User: How does this antibody Fv sit on its target, an Asp23/Gls24 family envelope stress response protein from Mogibacterium?

Target: MQVLNKSHYGAINITKQVMNKLVLDELLKYEDIVFPCSQTGKPLKKGFFSGINELLSSIEIHEAANGTYIVFYIIVKFGESINEISNAIFDSIERDFEMFSLVKPVEIKACIKGVQAEHLTRRDVEVIRTNE

Starting design: VH: QVQLVQSGAEVKKPGASVKVSCKGSGYTLTSDFLHWVRQAPGQRLEWIGEIIPAIRHAKYNQKFKGRVTLTVDISASTAYMELSSLRSEDTAVYYCARLPSFSSFDIWGQGTLVTVSS VL: DVVMTQSPLSLPVTPGEPASISCRSSQSLLRSLLLPNLNWYLQKPGQSPQLLIYGAFFRASGVPDRFSGSGSGTDFTLKISRVEAEDVGVYYCMQADERPYTFGQGTKVEIK

Modelled complex:
């Protein structure tokens, strides 16, 4: 019976847009620690619902012949471990793909564009997970 | 094989504290959020809070404002919930539950009955 | 806090017949437009809750296909196409869109 749940809902069409929204949901679970940003490091936070579509610009999904590549752009709260946060988010994204019977992304990249303390300090750090 | 095993039942006086443990096995504790939920007799389930074990970050339901503390000992694969200044209305079964990367509780501990009586 | 309201609160059923449980939230659960943060749990007598449905629509591993979830926005439904004796217990909906996460009152399903 264990696989039937997803086949029962097989009419749901997973697109890049849906994958972007799925990834964004994982980032928003860290709402006090992780802040979605633009590719240039501009914070993308607005009122509770007003910024959701703008927040999607923090995420890139690339479909290649060998699979899916995911990139997201974030600012991290000062004092938090960039590696630990990034890997926790990667684990969450891979779990979501598994729950939807999707093949793991070939690569997930976290682009840390800044660190937020009292003030925002620019950074240019990448954490990458590659799966084969 | 994935399990969350909680510490045993406790009887406490009003004003005391209780610390409930939740040991994870069959998975890496740091891979998922861990949540605490309680159920008073005949009442609905109530969310207490969560901890992100990988970074030891906790968030709490405001209802428990200053009375609850969530911690984790990664080397022991064990999470803890401490509730202080106990009142009789804190009598409940306390559960830990795993929330993997999606917002659902797929594995629950067996529950720990905490009884607060004079 | 988001208020979750279940209906009915008590549901006596005859084995082999369908059952339906409604859950309504005080605000939309569409942070993710395709994946509402709405879950269903069954708590059998003397047991911990167990996950039935996540994301409003998807059965958890090992859950029989007689269970299905539907809905969007603020209105959600759990259906059991053919109730079996093992389905007795209290059913809870839960929203995980906004902290604090909140549960419905529960629907007690029992054989009449």
């Amino acid at each position: 019976m264990q696989v039937l749940n997803k086949s029962h809902y097989g009419a749901i069409n997973i697109t890049k847009q849906v994958m972007n929204k799925l990834v964004l949901d994982e980032l928003l679970k860290y709402e006090d620690i992780v802040f979605p940003c633009s590719q240039t490091g501009k914070p993308l936070k607005k009122g509770f619902f007003s910024g959701i579509n703008e927040l999607l610009s923090s995420i890139e999904i690339h479909e290649a012949a060998n699979g899916t590549y995911i990139v997201f752009y974030i600012i991290v709260k000062f004092g938090e471990s960039i590696n630990e946060i990034s890997n926790a988010i990667f684990d969450s994204i891979e779990r979501d793909f598994e729950m939807f019977s999707l093949v793991k992304p070939v690569e997930i990249k976290a682009c840390i564009k800044g660190v937020q303390a009292e003030h925002l300090t620019r950074r240019d750090v990448e954490v990458i997970r590659t799966n084969e | 094989q994935v399990q969350l095993v909680q510490s045993g039942a406790e009887v406490k006086k009003p004003g005391a504290s209780v610390k409930v443990s939740c040991k994870g096995s069959g998975y890496t504790l740091t891979s998922d959020f861990l949540h605490w939920v309680r159920q008073a007799p005949g009442q609905r389930l109530e969310w207490i809070g969560e901890i992100i074990p990988a970074i030891r970050h906790a968030k709490y339901n405001q209802k428990f404002k200053g009375r609850v503390t969530l911690t984790v000992d990664i080397s022991a694969s064990t999470a803890y919930m401490e509730l202080s200044s106990l009142r009789s209305e804190d009598t409940a079964v306390y559960y830990c539950a795993r929330l993997p990367s999606f917002s659902s509780f797929d594995i629950w501990g067996q529950g720990t009955l905490v009884t607060v009586s004079s | 806090d988001v208020v979750m309201t279940q209906s009915p609160l008590s549901l006596p059923v005859t084995p082999g017949e369908p059952a339906s449980i409604s859950c309504r939230s005080s605000q939309s659960l569409l942070r993710s437009l395709l994946l509402p943060n709405l879950n269903w749990y069954l708590q059998k007598p003397g047991q911990s809750p167990q996950l039935l449905i996540y994301g409003a629509f998807f059965r958890a591993s090992g859950v029989p296909d007689r269970f299905s979830g539907s809905g969007s926005g603020t209105d959600f439904t759990l259906k059991i196409s053919r109730v079996e004796a093992e389905d007795v217990g209290v059913y809870y909906c839960m929203q995980a869109d906004e902290r604090p996460y909140t549960f419905g009152q529960g629907t007690k399903v029992e054989i009449k």

Reply: Every structure and outcome here is computed, and none is measured. Numbering is sequential along each chain, with HC and LC marking the antibody's heavy and light chains.

HC F33 and I52 rest against target Y30. HC K59 forms salt bridges with target E31 and D32, while HC D32 pairs with target R95. HC F102 and LC L34, L35, Y54 and F58 cover a hydrophobic patch of target V18, L22, M99 and F100. This design is the first incumbent.

User: Would HC H57F strengthen the grip?

Reply: No, predicted binding stays roughly where it was. Either ring lies against target I33, so the extra hydrophobicity seems to add little. The incumbent stays.

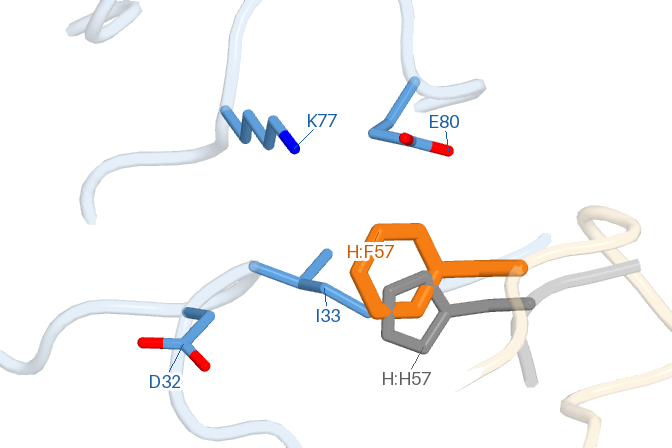
HC H57F near target D32, I33 and E80, with the old side chain gray, the new one orange and target residues blue. The close-ups each come from a single predicted structure, whose polar contacts are dashed; the description keeps to bonds found in a majority of the models.

User: Classify the effect of HC H57D with LC R59Y/R99H on binding: increased, decreased or unchanged.

Reply: Decreased, in the prediction. LC Y59 reaches target S7, but HC D57 puts negative charge near target E80. LC H99 loses arginine's hydrogen bond to the target K29 backbone, and HC K59 loses its salt bridges. Poorer charge matching may explain why this mutant is dropped.

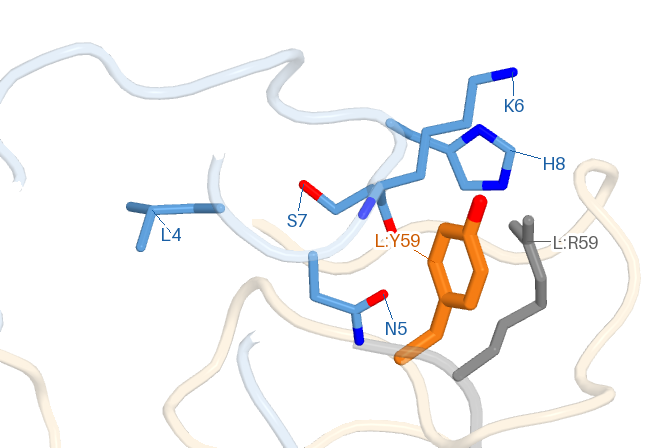
LC R59Y beside target L4 through H8.

User: Does HC S103W with LC F57Y/R59T bind less or more avidly than the incumbent?

Reply: About equally avidly, as modelled, so it is not kept. HC W103 lies against target D25 and K29, where serine only grazed the lysine. Neither LC position makes lasting contact before or after. LC F58 leaves target F100, perhaps offsetting the added packing.

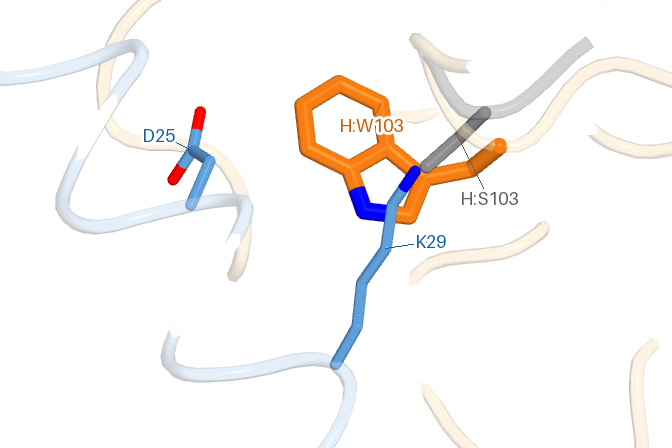
HC S103W beside target D25 and K29.

User: Categorise LC Q27S: affinity-enhancing, affinity-reducing or affinity-neutral.

Reply: Affinity-neutral, by prediction. The pose shifts, but neither glutamine nor serine holds a contact with the target. The incumbent stands.

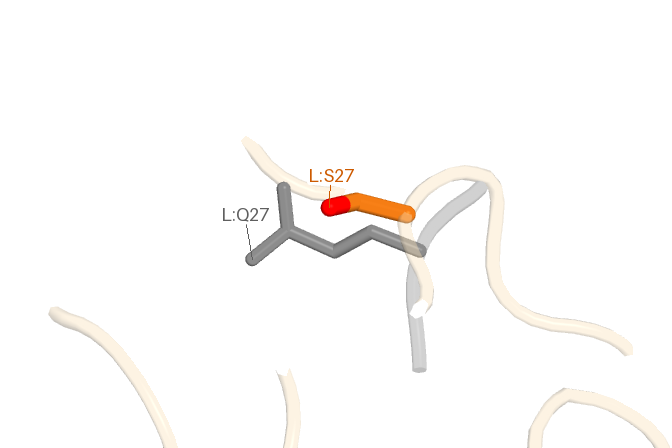
LC Q27S, with the old binder laid onto the new pose and no target residue close enough to draw.

User: If HC S101D and LC R31K/Y54E were the only differences from the incumbent, would binding remain the same?

Reply: No, it is expected to decrease, so the incumbent stays. Beforehand, HC S101 hydrogen-bonds to target D96, LC Y54 rests on target M99, and LC R31 brushes target L28 and I52. The mutant cannot be placed reliably, so its contacts offer no explanation.

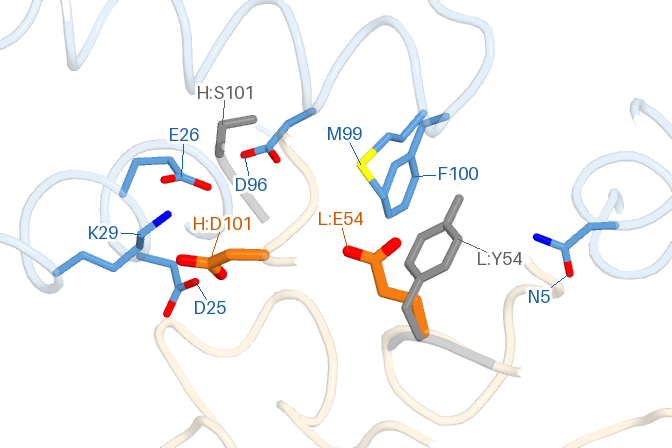
HC S101D and LC Y54E laid onto the earlier pose, near target D96, M99 and F100.

User: Will HC S101D with LC F58N let the binder engage more strongly?

Reply: No, about as strongly in the prediction, and neither edit is kept. HC D101 trades the hydrogen bond for like-charge proximity to target D96, and LC N58 lets go of target F100. The pose shifts and HC H57 hydrogen-bonds to target D32, possibly compensating. HC S101D therefore need not explain the previous loss.

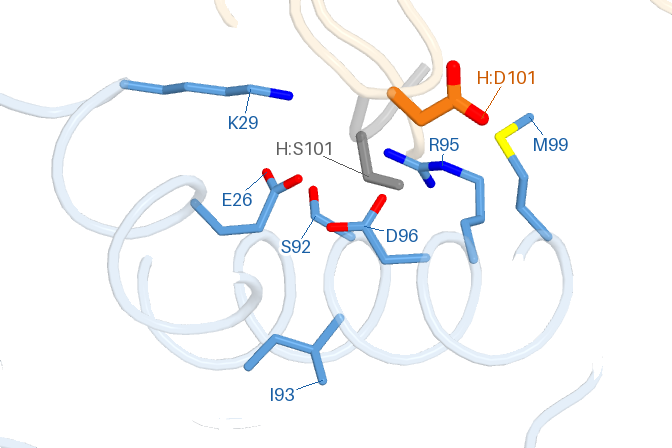
HC S101D near target R95, D96 and M99.

User: Would LC N37Y strengthen the grip?

Reply: No, modelled binding hardly moves, and the incumbent remains. Both side chains only skim target D25. New polar contacts, including a salt bridge from LC R31 to target E31, may be cancelled by lost packing on target I33, M99 and F100.

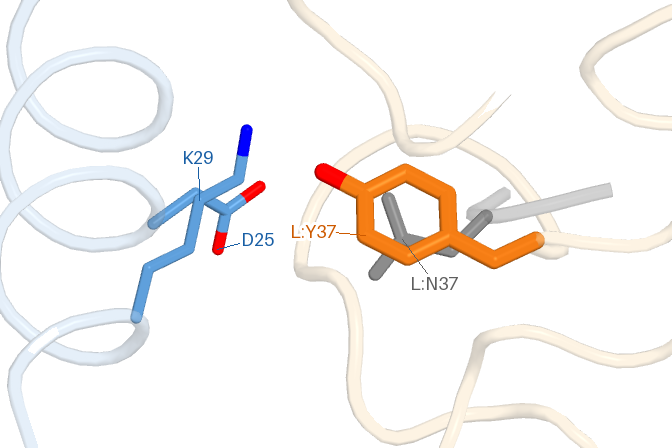
LC N37Y near target D25 and K29.

User: Classify the effect of HC D32Y: increased, decreased or unchanged.

Reply: Predicted binding is greatly increased. Tyrosine replaces the salt bridge to target R95 with packing, and neighbouring HC S31 gains a hydrogen bond to target D91, though LC F58 leaves target F100. An aromatic ring suits arginine's broad surface, and removing negative charge may ease the approach to target D91. This becomes the incumbent.

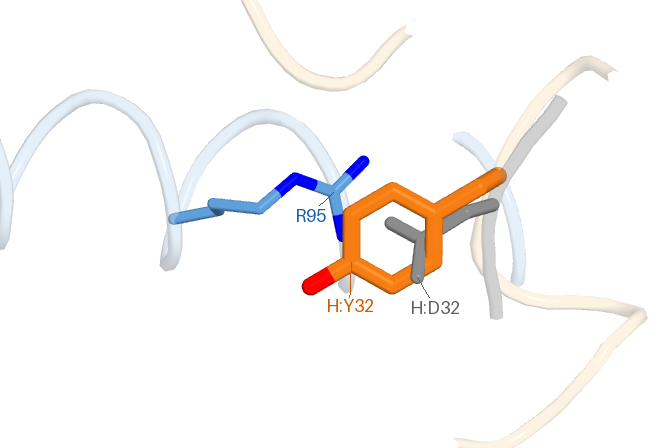
HC D32Y beside target R95.

User: Does HC Y32N/S103Y bind less or more avidly?

Reply: Far less avidly, as computed. HC N32 scarcely reaches target R95, and HC S31 loses target D91. HC Y103 meets target K29 and hydrogen-bonds to the target D25 backbone. Losing the ring at HC 32 is the likelier cause, though neither edit is isolated. The incumbent holds.

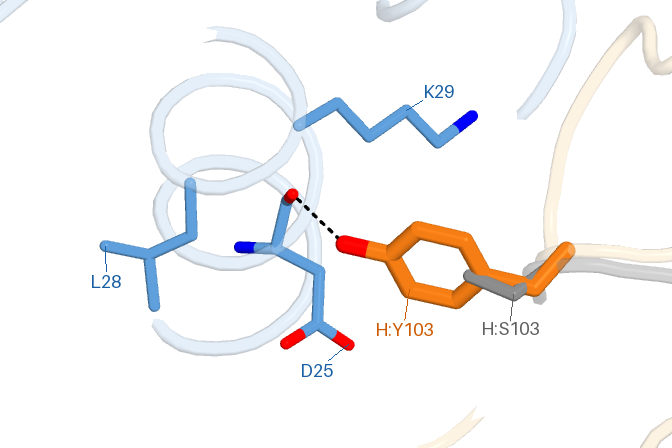
HC S103Y near target D25, L28 and K29.

User: Categorise HC L99F with LC L35N: affinity-enhancing, affinity-reducing or affinity-neutral.

Reply: Affinity-enhancing, by prediction. HC F99 presses against target K29, which leucine only grazed, while LC N35 gives up a faint touch on target F100. Packing grows elsewhere, although HC K59 loses its bridge to target E31. Neither edit can be credited alone, and both enter the incumbent.

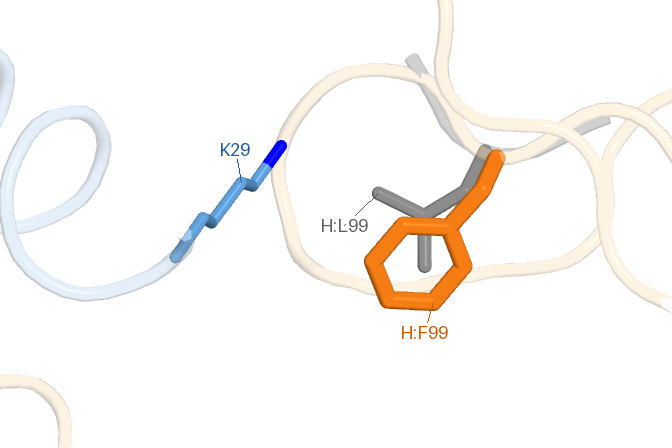
HC L99F beside target K29.

User: If HC F99L/P100G and LC N35L were the only differences, would binding remain the same?

Reply: No, it is predicted to increase, making this the incumbent. HC L99 releases target K29, and HC G100 loses proline's backbone hydrogen bond to it. However, LC L35 settles on target F100, HC S101 regains target M99, and HC K59 bridges to target E31 again. Two edits undo the previous mutant, so HC P100G accounts for the gain over HC D32Y alone, perhaps by letting the loop relax.

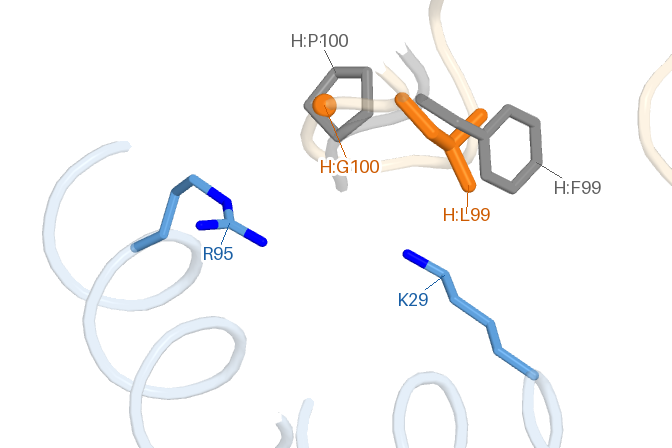
HC F99L/P100G near target K29 and R95.

User: Will LC F58V let the binder engage more strongly?

Reply: No, about as strongly, as modelled. Valine loses the ring's contact with target F100, which seems dispensable, perhaps because other side chains cover that residue. The incumbent keeps phenylalanine.

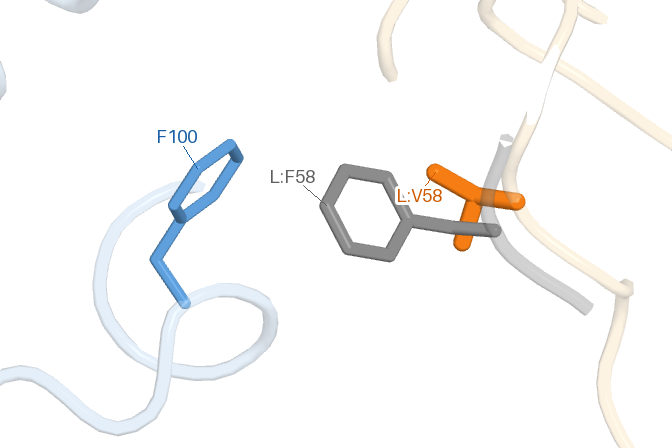
LC F58V near target F100.

User: Would LC L35I/R99T strengthen the grip?

Reply: No, it sharply weakens the predicted grip and is dropped. LC I35 contacts target K21 instead of F100. LC T99 loses arginine's hydrogen bond to the target K29 backbone and its salt bridge to target E31, probably for lack of reach and charge. HC K59 also loses its bridge to target D32. Either edit could contribute.

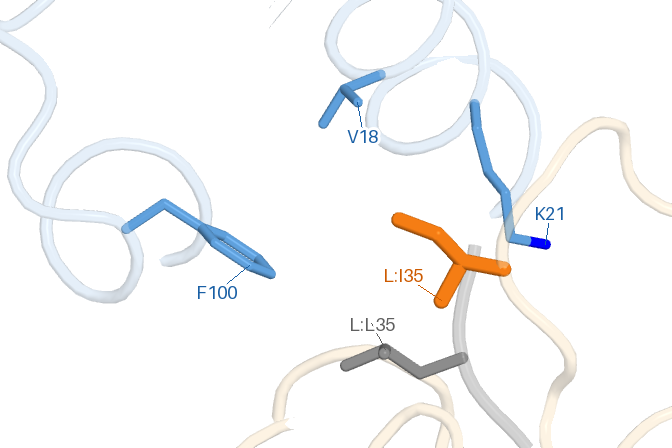
LC L35I among target V18, K21 and F100.

User: Classify the effect of HC I52V/A54S: increased, decreased or unchanged.

Reply: Decreased, in the prediction, so the incumbent stays. The shorter HC V52 keeps little of isoleucine's packing against target Y30, a plausible cause. HC S54, like alanine, only brushes target E84 and A88, but its effect cannot be separated.

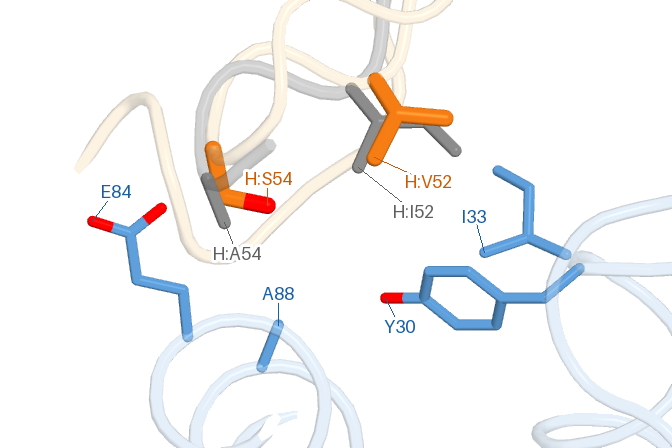
HC I52V/A54S near target Y30, I33, E84 and A88.

User: Which design is best overall, and what does this target want?

Reply: The best carries HC D32Y/P100G and is predicted to bind far better than the start, with a confidently modelled interface.

Final design: VH: QVQLVQSGAEVKKPGASVKVSCKGSGYTLTSYFLHWVRQAPGQRLEWIGEIIPAIRHAKYNQKFKGRVTLTVDISASTAYMELSSLRSEDTAVYYCARLGSFSSFDIWGQGTLVTVSS VL: DVVMTQSPLSLPVTPGEPASISCRSSQSLLRSLLLPNLNWYLQKPGQSPQLLIYGAFFRASGVPDRFSGSGSGTDFTLKISRVEAEDVGVYYCMQADERPYTFGQGTKVEIK

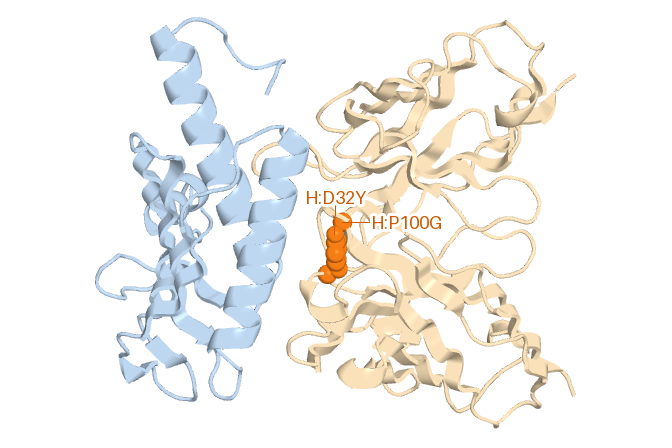
The whole final complex, with the target pale blue, the binder pale orange and HC D32Y/P100G as orange spheres.

The predictions most clearly favor tyrosine at HC 32 against target R95, with HC S31 bonding to target D91, and flexible glycine at HC 100. The favored interface also sets bulky hydrophobic HC F33 and I52 on target Y30, and HC F102 with LC L34, L35 and Y54 on the hydrophobic patch. Long, positive HC K59 and LC R99 meet the target's acidic loop at E31 and D32.

On the less certain evidence of combined edits, the predictions argue against shortening HC Y32, HC I52 or LC R99, and against acidic side chains at HC 57 or LC 54. Added aromatic bulk at HC 103 or LC 37 brings no evident gain.